User: The target is a probable molybdenum cofactor guanylyltransferase from Domibacillus, possibly just one domain of it, and the starting design is an 85-residue minibinder.

Target: MKTAGIVLAGGQSSRYGRPKMFEIYNGKPFYVYSVHALAENKLEPVIISTNSLLADGFDKTEVDLIVEKDTHNGPLFAIHHVMKQYDEPEWFFVLSADIPFVTSAFVHRLLQHRHSDYNAIVPVHGEKLQPLLALYHRRCLPVMDTVLQENKRSLMALLKNTKFKTIPFDEEERFFININSENDFKEYKGLK

Starting design: MSKYLSPEEEEERFEEYLRLLRAYYEKSGGKLSDGQIIGFMNELMGYDDDEYVDFTKEEAEKFRRLLKENDEEGMRELLKELRKR

The two are predicted to dock like this:
Amino acid sequence: MKTAGIVLAGGQSSRYGRPKMFEIYNGKPFYVYSVHALAENKLEPVIISTNSLLADGFDKTEVDLIVEKDTHNGPLFAIHHVMKQYDEPEWFFVLSADIPFVTSAFVHRLLQHRHSDYNAIVPVHGEKLQPLLALYHRRCLPVMDTVLQENKRSLMALLKNTKFKTIPFDEEERFFININSENDFKEYKGLK
Amino acid sequence: MSKYLSPEEEEERFEEYLRLLRAYYEKSGGKLSDGQIIGFMNELMGYDDDEYVDFTKEEAEKFRRLLKENDEEGMRELLKELRKR
Repeated sequence: MKTAGIVLAGGQSSRYGRPKMFEIYNGKPFYVYSVHALAENKLEPVIISTNSLLADGFDKTEVDLIVEKDTHNGPLFAIHHVMKQYDEPEWFFVLSADIPFVTSAFVHRLLQHRHSDYNAIVPVHGEKLQPLLALYHRRCLPVMDTVLQENKRSLMALLKNTKFKTIPFDEEERFFININSENDFKEYKGLK
Repeated sequence: MSKYLSPEEEEERFEEYLRLLRAYYEKSGGKLSDGQIIGFMNELMGYDDDEYVDFTKEEAEKFRRLLKENDEEGMRELLKELRKR
């Protein structure tokens, strides 16, 4: 099952106060952990989705960079925009750019659950769906079209209207830590 | 340590996004889509993609009207009310 990777890197870091995807953890920007997790699983292409304000900050070697022309349209629009530009992949593995603890092992585990019965494979962590660390089949595109025509832009709007499988993760697993403030980052950095 | 920006830093962030919104609105000739209006509402509210709110068409229309009228105080009050729910 041919699978591409998408790193969502167009969001503003409102609570963090600056673009957190460029913060350094263990010598690498946050977004690089997402790129590496996807690339180490041989997902191709690996695509960074961003906007014109942030685009110059990314290393473009070995990735495709998609710059959203009509910016400020929300996460569902961004994923849809990328998926429309690539005809060959059946699946798209979506990762946000602000999850520096994500690993290639996490990506590998989720990839094993790809199945023709489901249009999306979504982790559950702490009783909460994790739609920005999840797999989406291109069969989602017609549903995304409908949801977007209704002016809904959240991933939950997509998931409420399509068949998806959930994969439970233990609360101790750190893959899903999303750094939302400078104080959060300092706390999690100290844990390791 | 504070998990959020200080009130002063939050005001600076809000003003920057409001300036961006006005610039986009003027450049577009007032033709921002409902989706873009909702997107800017999320950004002004400080909501990240994992917290993204699908504001209703009616809420977006109210905000668009206040933007067209250049009613900054009205926009702030609307967003404050929406945050309460």

How does the binder sit?

Expert: It rests mostly against target loops. From the binder's first helix, R13 meets the target's S14 and Y17 hydrogen-bonds to Q12. Binder residues Y24, F40 and E43 gather around the target's H72.

A binder loop supplies the rest. Its D48 and E51 form salt bridges with the target's K20 and R15, D49 touches P75, and D50 hydrogen-bonds to N178. Its Y52 lies against the target's G74, P75, R153 and S154, while D54 hydrogen-bonds to the latter two. Every structure and binding verdict here comes from computation, not experiment.

User: In the first trial, what happens to binding when the binder carries D49V and Y52N?

Expert: Predicted binding deteriorates sharply, and the starting design remains the working design. Valine removes the charge beside the target's P75, and asparagine replaces the broad ring lying across G74, P75, R153 and S154. No reliable pose emerges. Losing the ring is a plausible cause, but the mutations aren't tested separately.

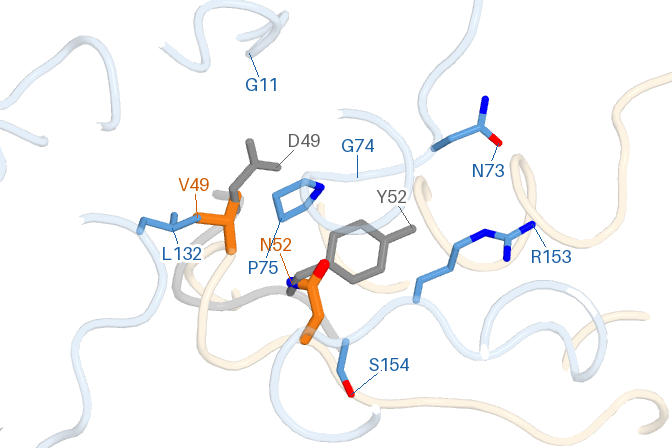
Y52N and D49V near the target's G74, P75, R153 and S154, with old side chains in gray, new ones in orange and target residues in blue. In every panel, a dashed line is a polar contact in that particular model; a bond that most other predictions lack is treated as absent in the text.

User: Is S2A with E43A an upgrade?

Expert: No, more of a predicted sidegrade, so neither is kept. Position 2 has no stable contact either way. Alanine at 43, in the second helix, gives up the hydrogen bond to the target's H72 and only grazes it. Binder Y17 also loses its bond to Q12, but new contacts from binder Q36 to D70 and D48 to the S14 backbone may compensate.

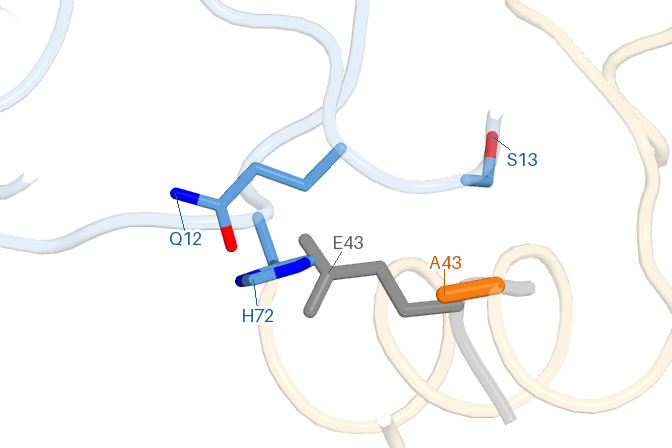
E43A beside the target's Q12, S13 and H72.

User: Do Y47D and Y52L push affinity up or down?

Expert: Far down, by prediction, and both are dropped. Binder Y47 only brushes the target's S14, whereas Y52 covers the patch around P75. Leucine is hydrophobic but lacks a flat face, and D47 adds charge to an already acidic loop. Either could explain why the binder finds no convincing placement.

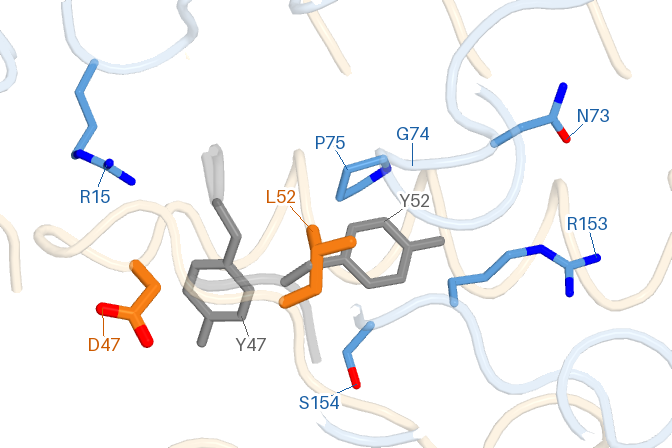
Y52L and Y47D with the target's R15, G74, P75, R153 and S154.

User: Is S2D alone likely to strengthen binding?

Expert: No, it's probably neutral, and it isn't kept. Neither serine nor aspartate holds on to the target from this end of the chain. Binder Y17 again loses its bond to the target's Q12, apparently at little cost.

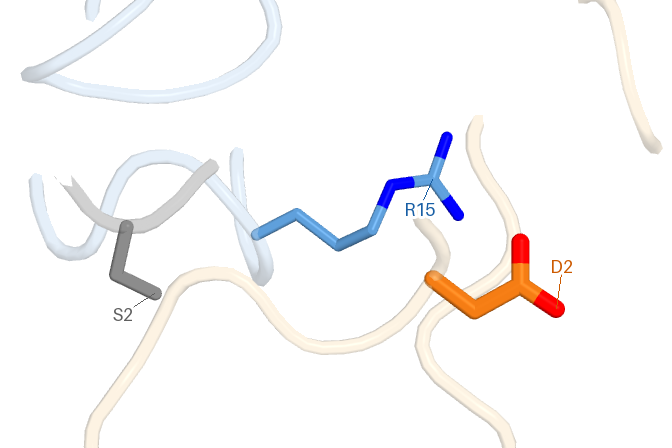
S2D and the target's R15, with the old binder overlaid on the new pose.

User: What happens if we go with I38M and E43S?

Expert: Predicted binding improves, and this becomes the working design. In the second helix, methionine at 38 only skims the target's N151, as isoleucine does. Serine at 43 retains the hydrogen bond to H72 with less bulk. Binder D48 trades its salt bridge with the target's K20 for contact with S13 and hydrogen bonds to S14. That rearrangement may help, though neither mutation can take sole credit.

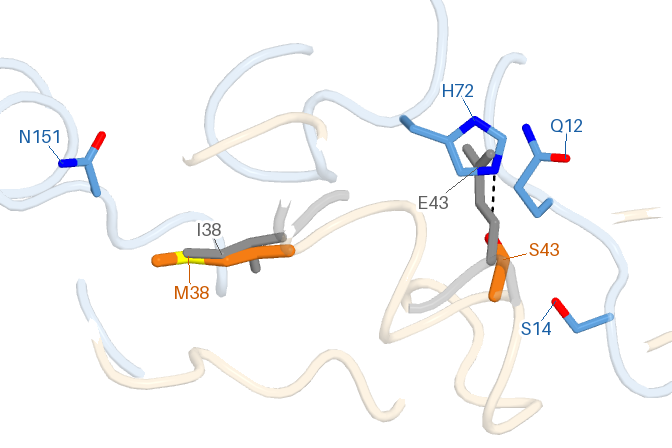
E43S and I38M near the target's Q12, S14, H72 and N151.

User: Would swapping the working design for the G39K, F40M variant improve our hit?

Expert: No, it's a large predicted setback, so we don't swap. Binder G39 and F40 both face the target's H72, the glycine only just reaching it and the ring resting against it. With the mutations, the pose becomes unreliable. Lysine may crowd the site, or methionine may be a poor substitute for the ring.

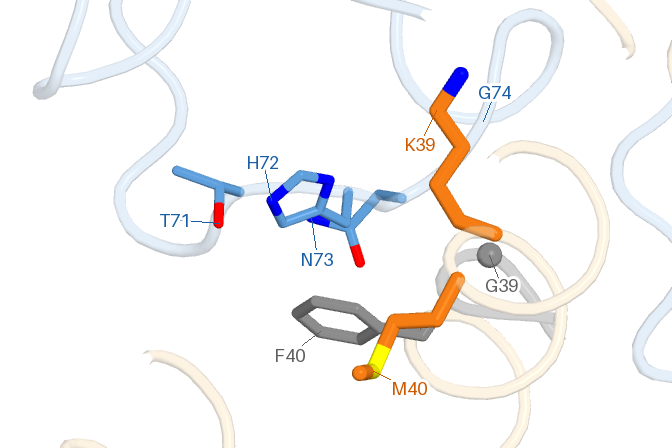
G39K and F40M beside the target's T71, H72 and N73.

User: How does binding respond to G46A and D54E?

Expert: It probably deteriorates badly, and both are discarded. Binder G46 makes glancing contact with the target's S14 and R15, while D54 hydrogen-bonds to the R153 and S154 backbone and the S154 side chain. The variant has no trustworthy pose. Glutamate's extra carbon may misplace those bonds, or alanine may restrict a loop that needs glycine's flexibility.

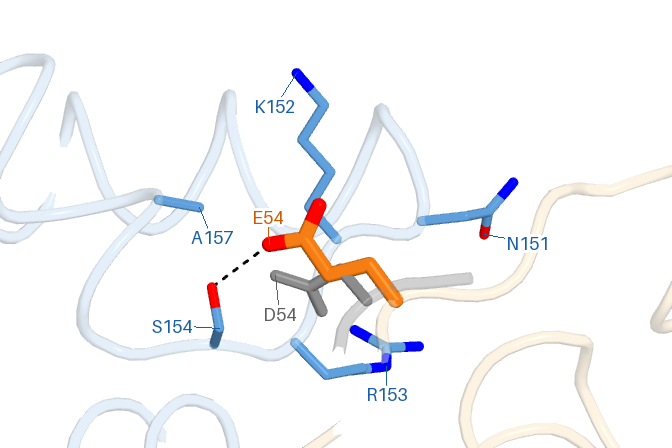
D54E next to the target's K152, R153 and S154.

User: Would L5M with G35T be an upgrade?

Expert: No, a predicted downgrade, and the working design stands. Methionine at 5 leans on the target's R15 just as leucine does. Threonine at 35, in the second helix, turns glycine's faint contacts into packing against the target's N73 and R153, plus a hydrogen bond to R153. Those gains don't explain the decline, though a branched side chain might strain the helix.

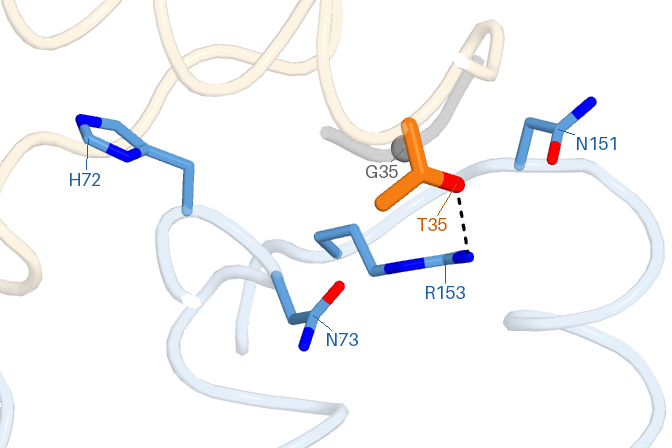
G35T among the target's H72, N73, N151 and R153.

User: Which way do M38I and F40Y move affinity?

Expert: Steeply down in the prediction, so neither stays. Position 38 remains on the fringe of the target's N151, and tyrosine at 40 meets H72 as phenylalanine does. The contacts offer no explanation. Since isoleucine is the starting residue, I suspect the added hydroxyl at 40, but that isn't isolated.

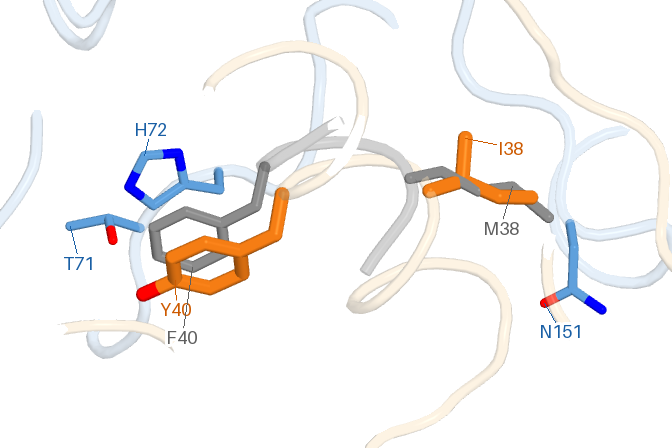
F40Y and M38I with the target's T71, H72 and N151.

User: Is M38H likely to strengthen binding?

Expert: No, it probably weakens it, so methionine stays. Histidine converts a marginal contact with the target's N151 into packing and a hydrogen bond. However, binder L5 loses the target's R15, and binder Y17 shifts its bond to the Q12 backbone. The local gain may come at the expense of the wider fit.

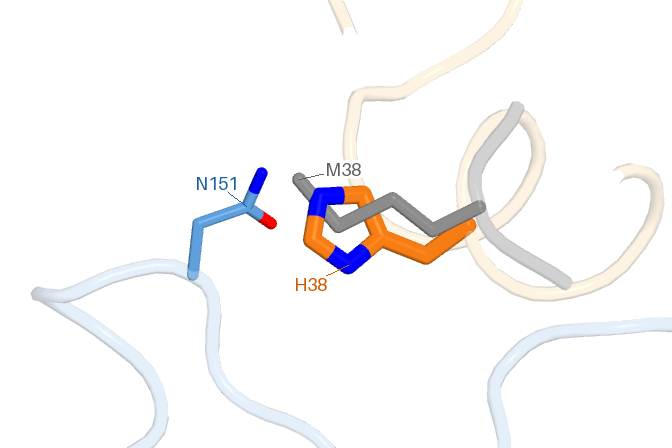
M38H beside the target's N151.

User: And if we go with E16R and L20E?

Expert: Binding is expected to improve, and both first-helix mutations join the working design. Position 16 goes from grazing the target's G17 to having no lasting contact. Glutamate at 20 hydrogen-bonds to H72, which leucine's nonpolar side chain cannot do. Binder Y17 gains a bond to the target's S14, and binder Y24 engages D70 and the T71 backbone, although L5 slips off R15. The helix seems better seated, with the credit undivided between the mutations.

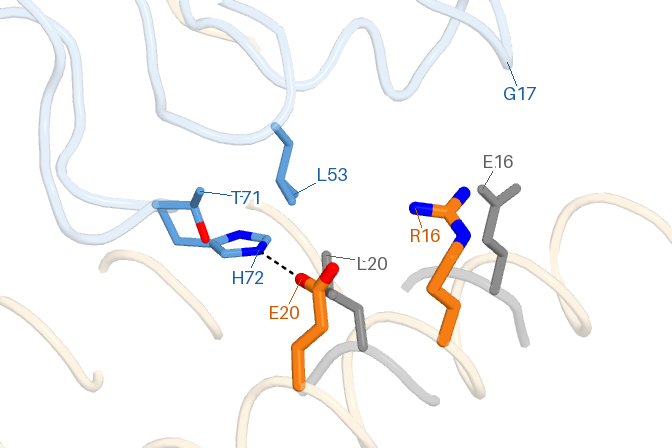
L20E and E16R with the target's G17, T71 and H72.

User: Would switching to the L5N, E20T variant improve our hit?

Expert: No, it's predicted to be a lateral change, and it isn't adopted. Asparagine at 5 gives up leucine's contact with the target's G17 and only brushes R15. Threonine at 20 loses the bond to H72, and binder Y17 and Y24 shed some contacts. The level result suggests that E20's hydrogen bond isn't essential.

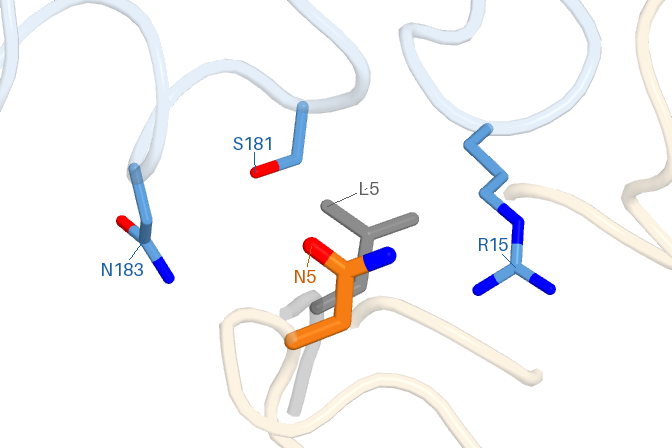
L5N near the target's R15, S181 and N183, with the old binder overlaid on the new pose.

User: What happens to binding when the binder carries D49Y?

Expert: It probably improves, and Y49 enters the working design. Aspartate touches only the target's P75, while tyrosine spreads across L8, G11, G74 and P75. Leucine, proline and glycines offer a largely nonpolar surface, which likely suits a ring better than a charge. As a lone mutation, it earns the credit.

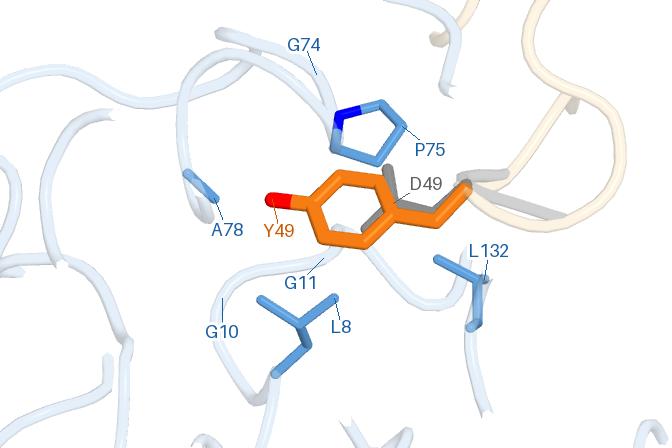
D49Y among the target's L8, G11, G74 and P75.

User: Is Y49D with R65K an upgrade?

Expert: No, a computed downgrade, so both are left out. Position 49 retreats to touching just the target's P75, and position 65, in the third helix, has no steady contact with either side chain. The lost ring is the likely cause.

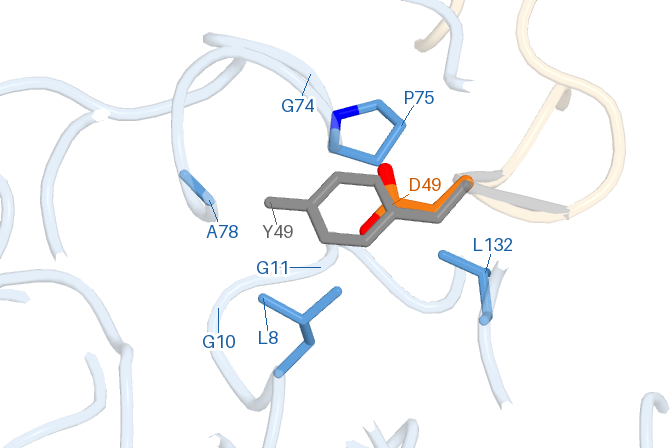
Y49D near the target's L8, G11, G74 and P75.

User: Do L5W and Y49Q send affinity up or down?

Expert: Well down, by prediction, and neither is kept. Tryptophan at 5 adds contact with the target's Y16 and hydrogen bonds to the S14 and R15 backbone, but binder Y17 loses its bond to S14. Glutamine at 49 reaches the target's G11 and P75 while losing L8 and G74. That fits a preference for a ring, though tryptophan's bulk may also hurt.

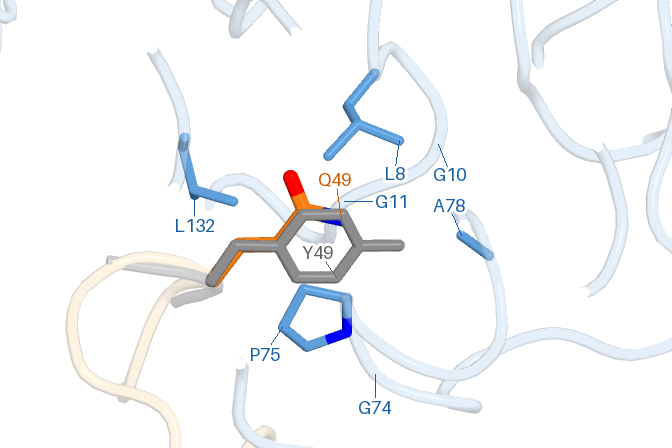
Y49Q near the target's L8, G11, G74 and P75.

User: Which design comes out best, and what does this target want?

Expert: The best carries E16R, L20E, I38M, E43S and D49Y. Its modelled interface is confident, and it is predicted to bind far better than the start.

Final design: MSKYLSPEEEEERFERYLRELRAYYEKSGGKLSDGQIMGFMNSLMGYDYDEYVDFTKEEAEKFRRLLKENDEEGMRELLKELRKR

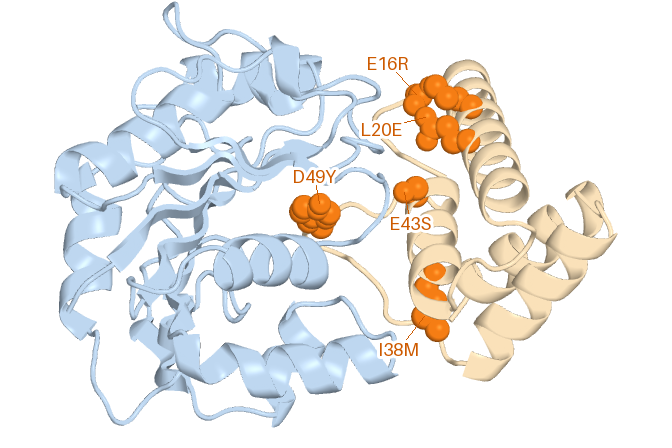
The whole final complex, with the target in pale blue, the binder in pale orange and the changed side chains as orange spheres.

The predictions favor aromatic rings at binder positions 49 and 52, covering the target's G74 and P75, with the clearest evidence for Y49. They favor keeping short, acidic D54 against the target's R153 and S154, and F40 against H72, although Y52, D54 and F40 are only changed alongside other residues.

In the favored design, small, polar S43 and acidic E20 hydrogen-bond to the target's H72, though neither bond appears indispensable. Binder Y17 and D48 hold the target's S14, and binder D48, D50 and E51 pair with R15. Position 2 seems tolerant.

The predictions argue against aspartate or glutamine at 49, histidine at 38, and variants that enlarge the binder's G35, G39 or G46. Extra hydrogen bonds alone are a poor guide, since several variants gain them and still lose predicted affinity.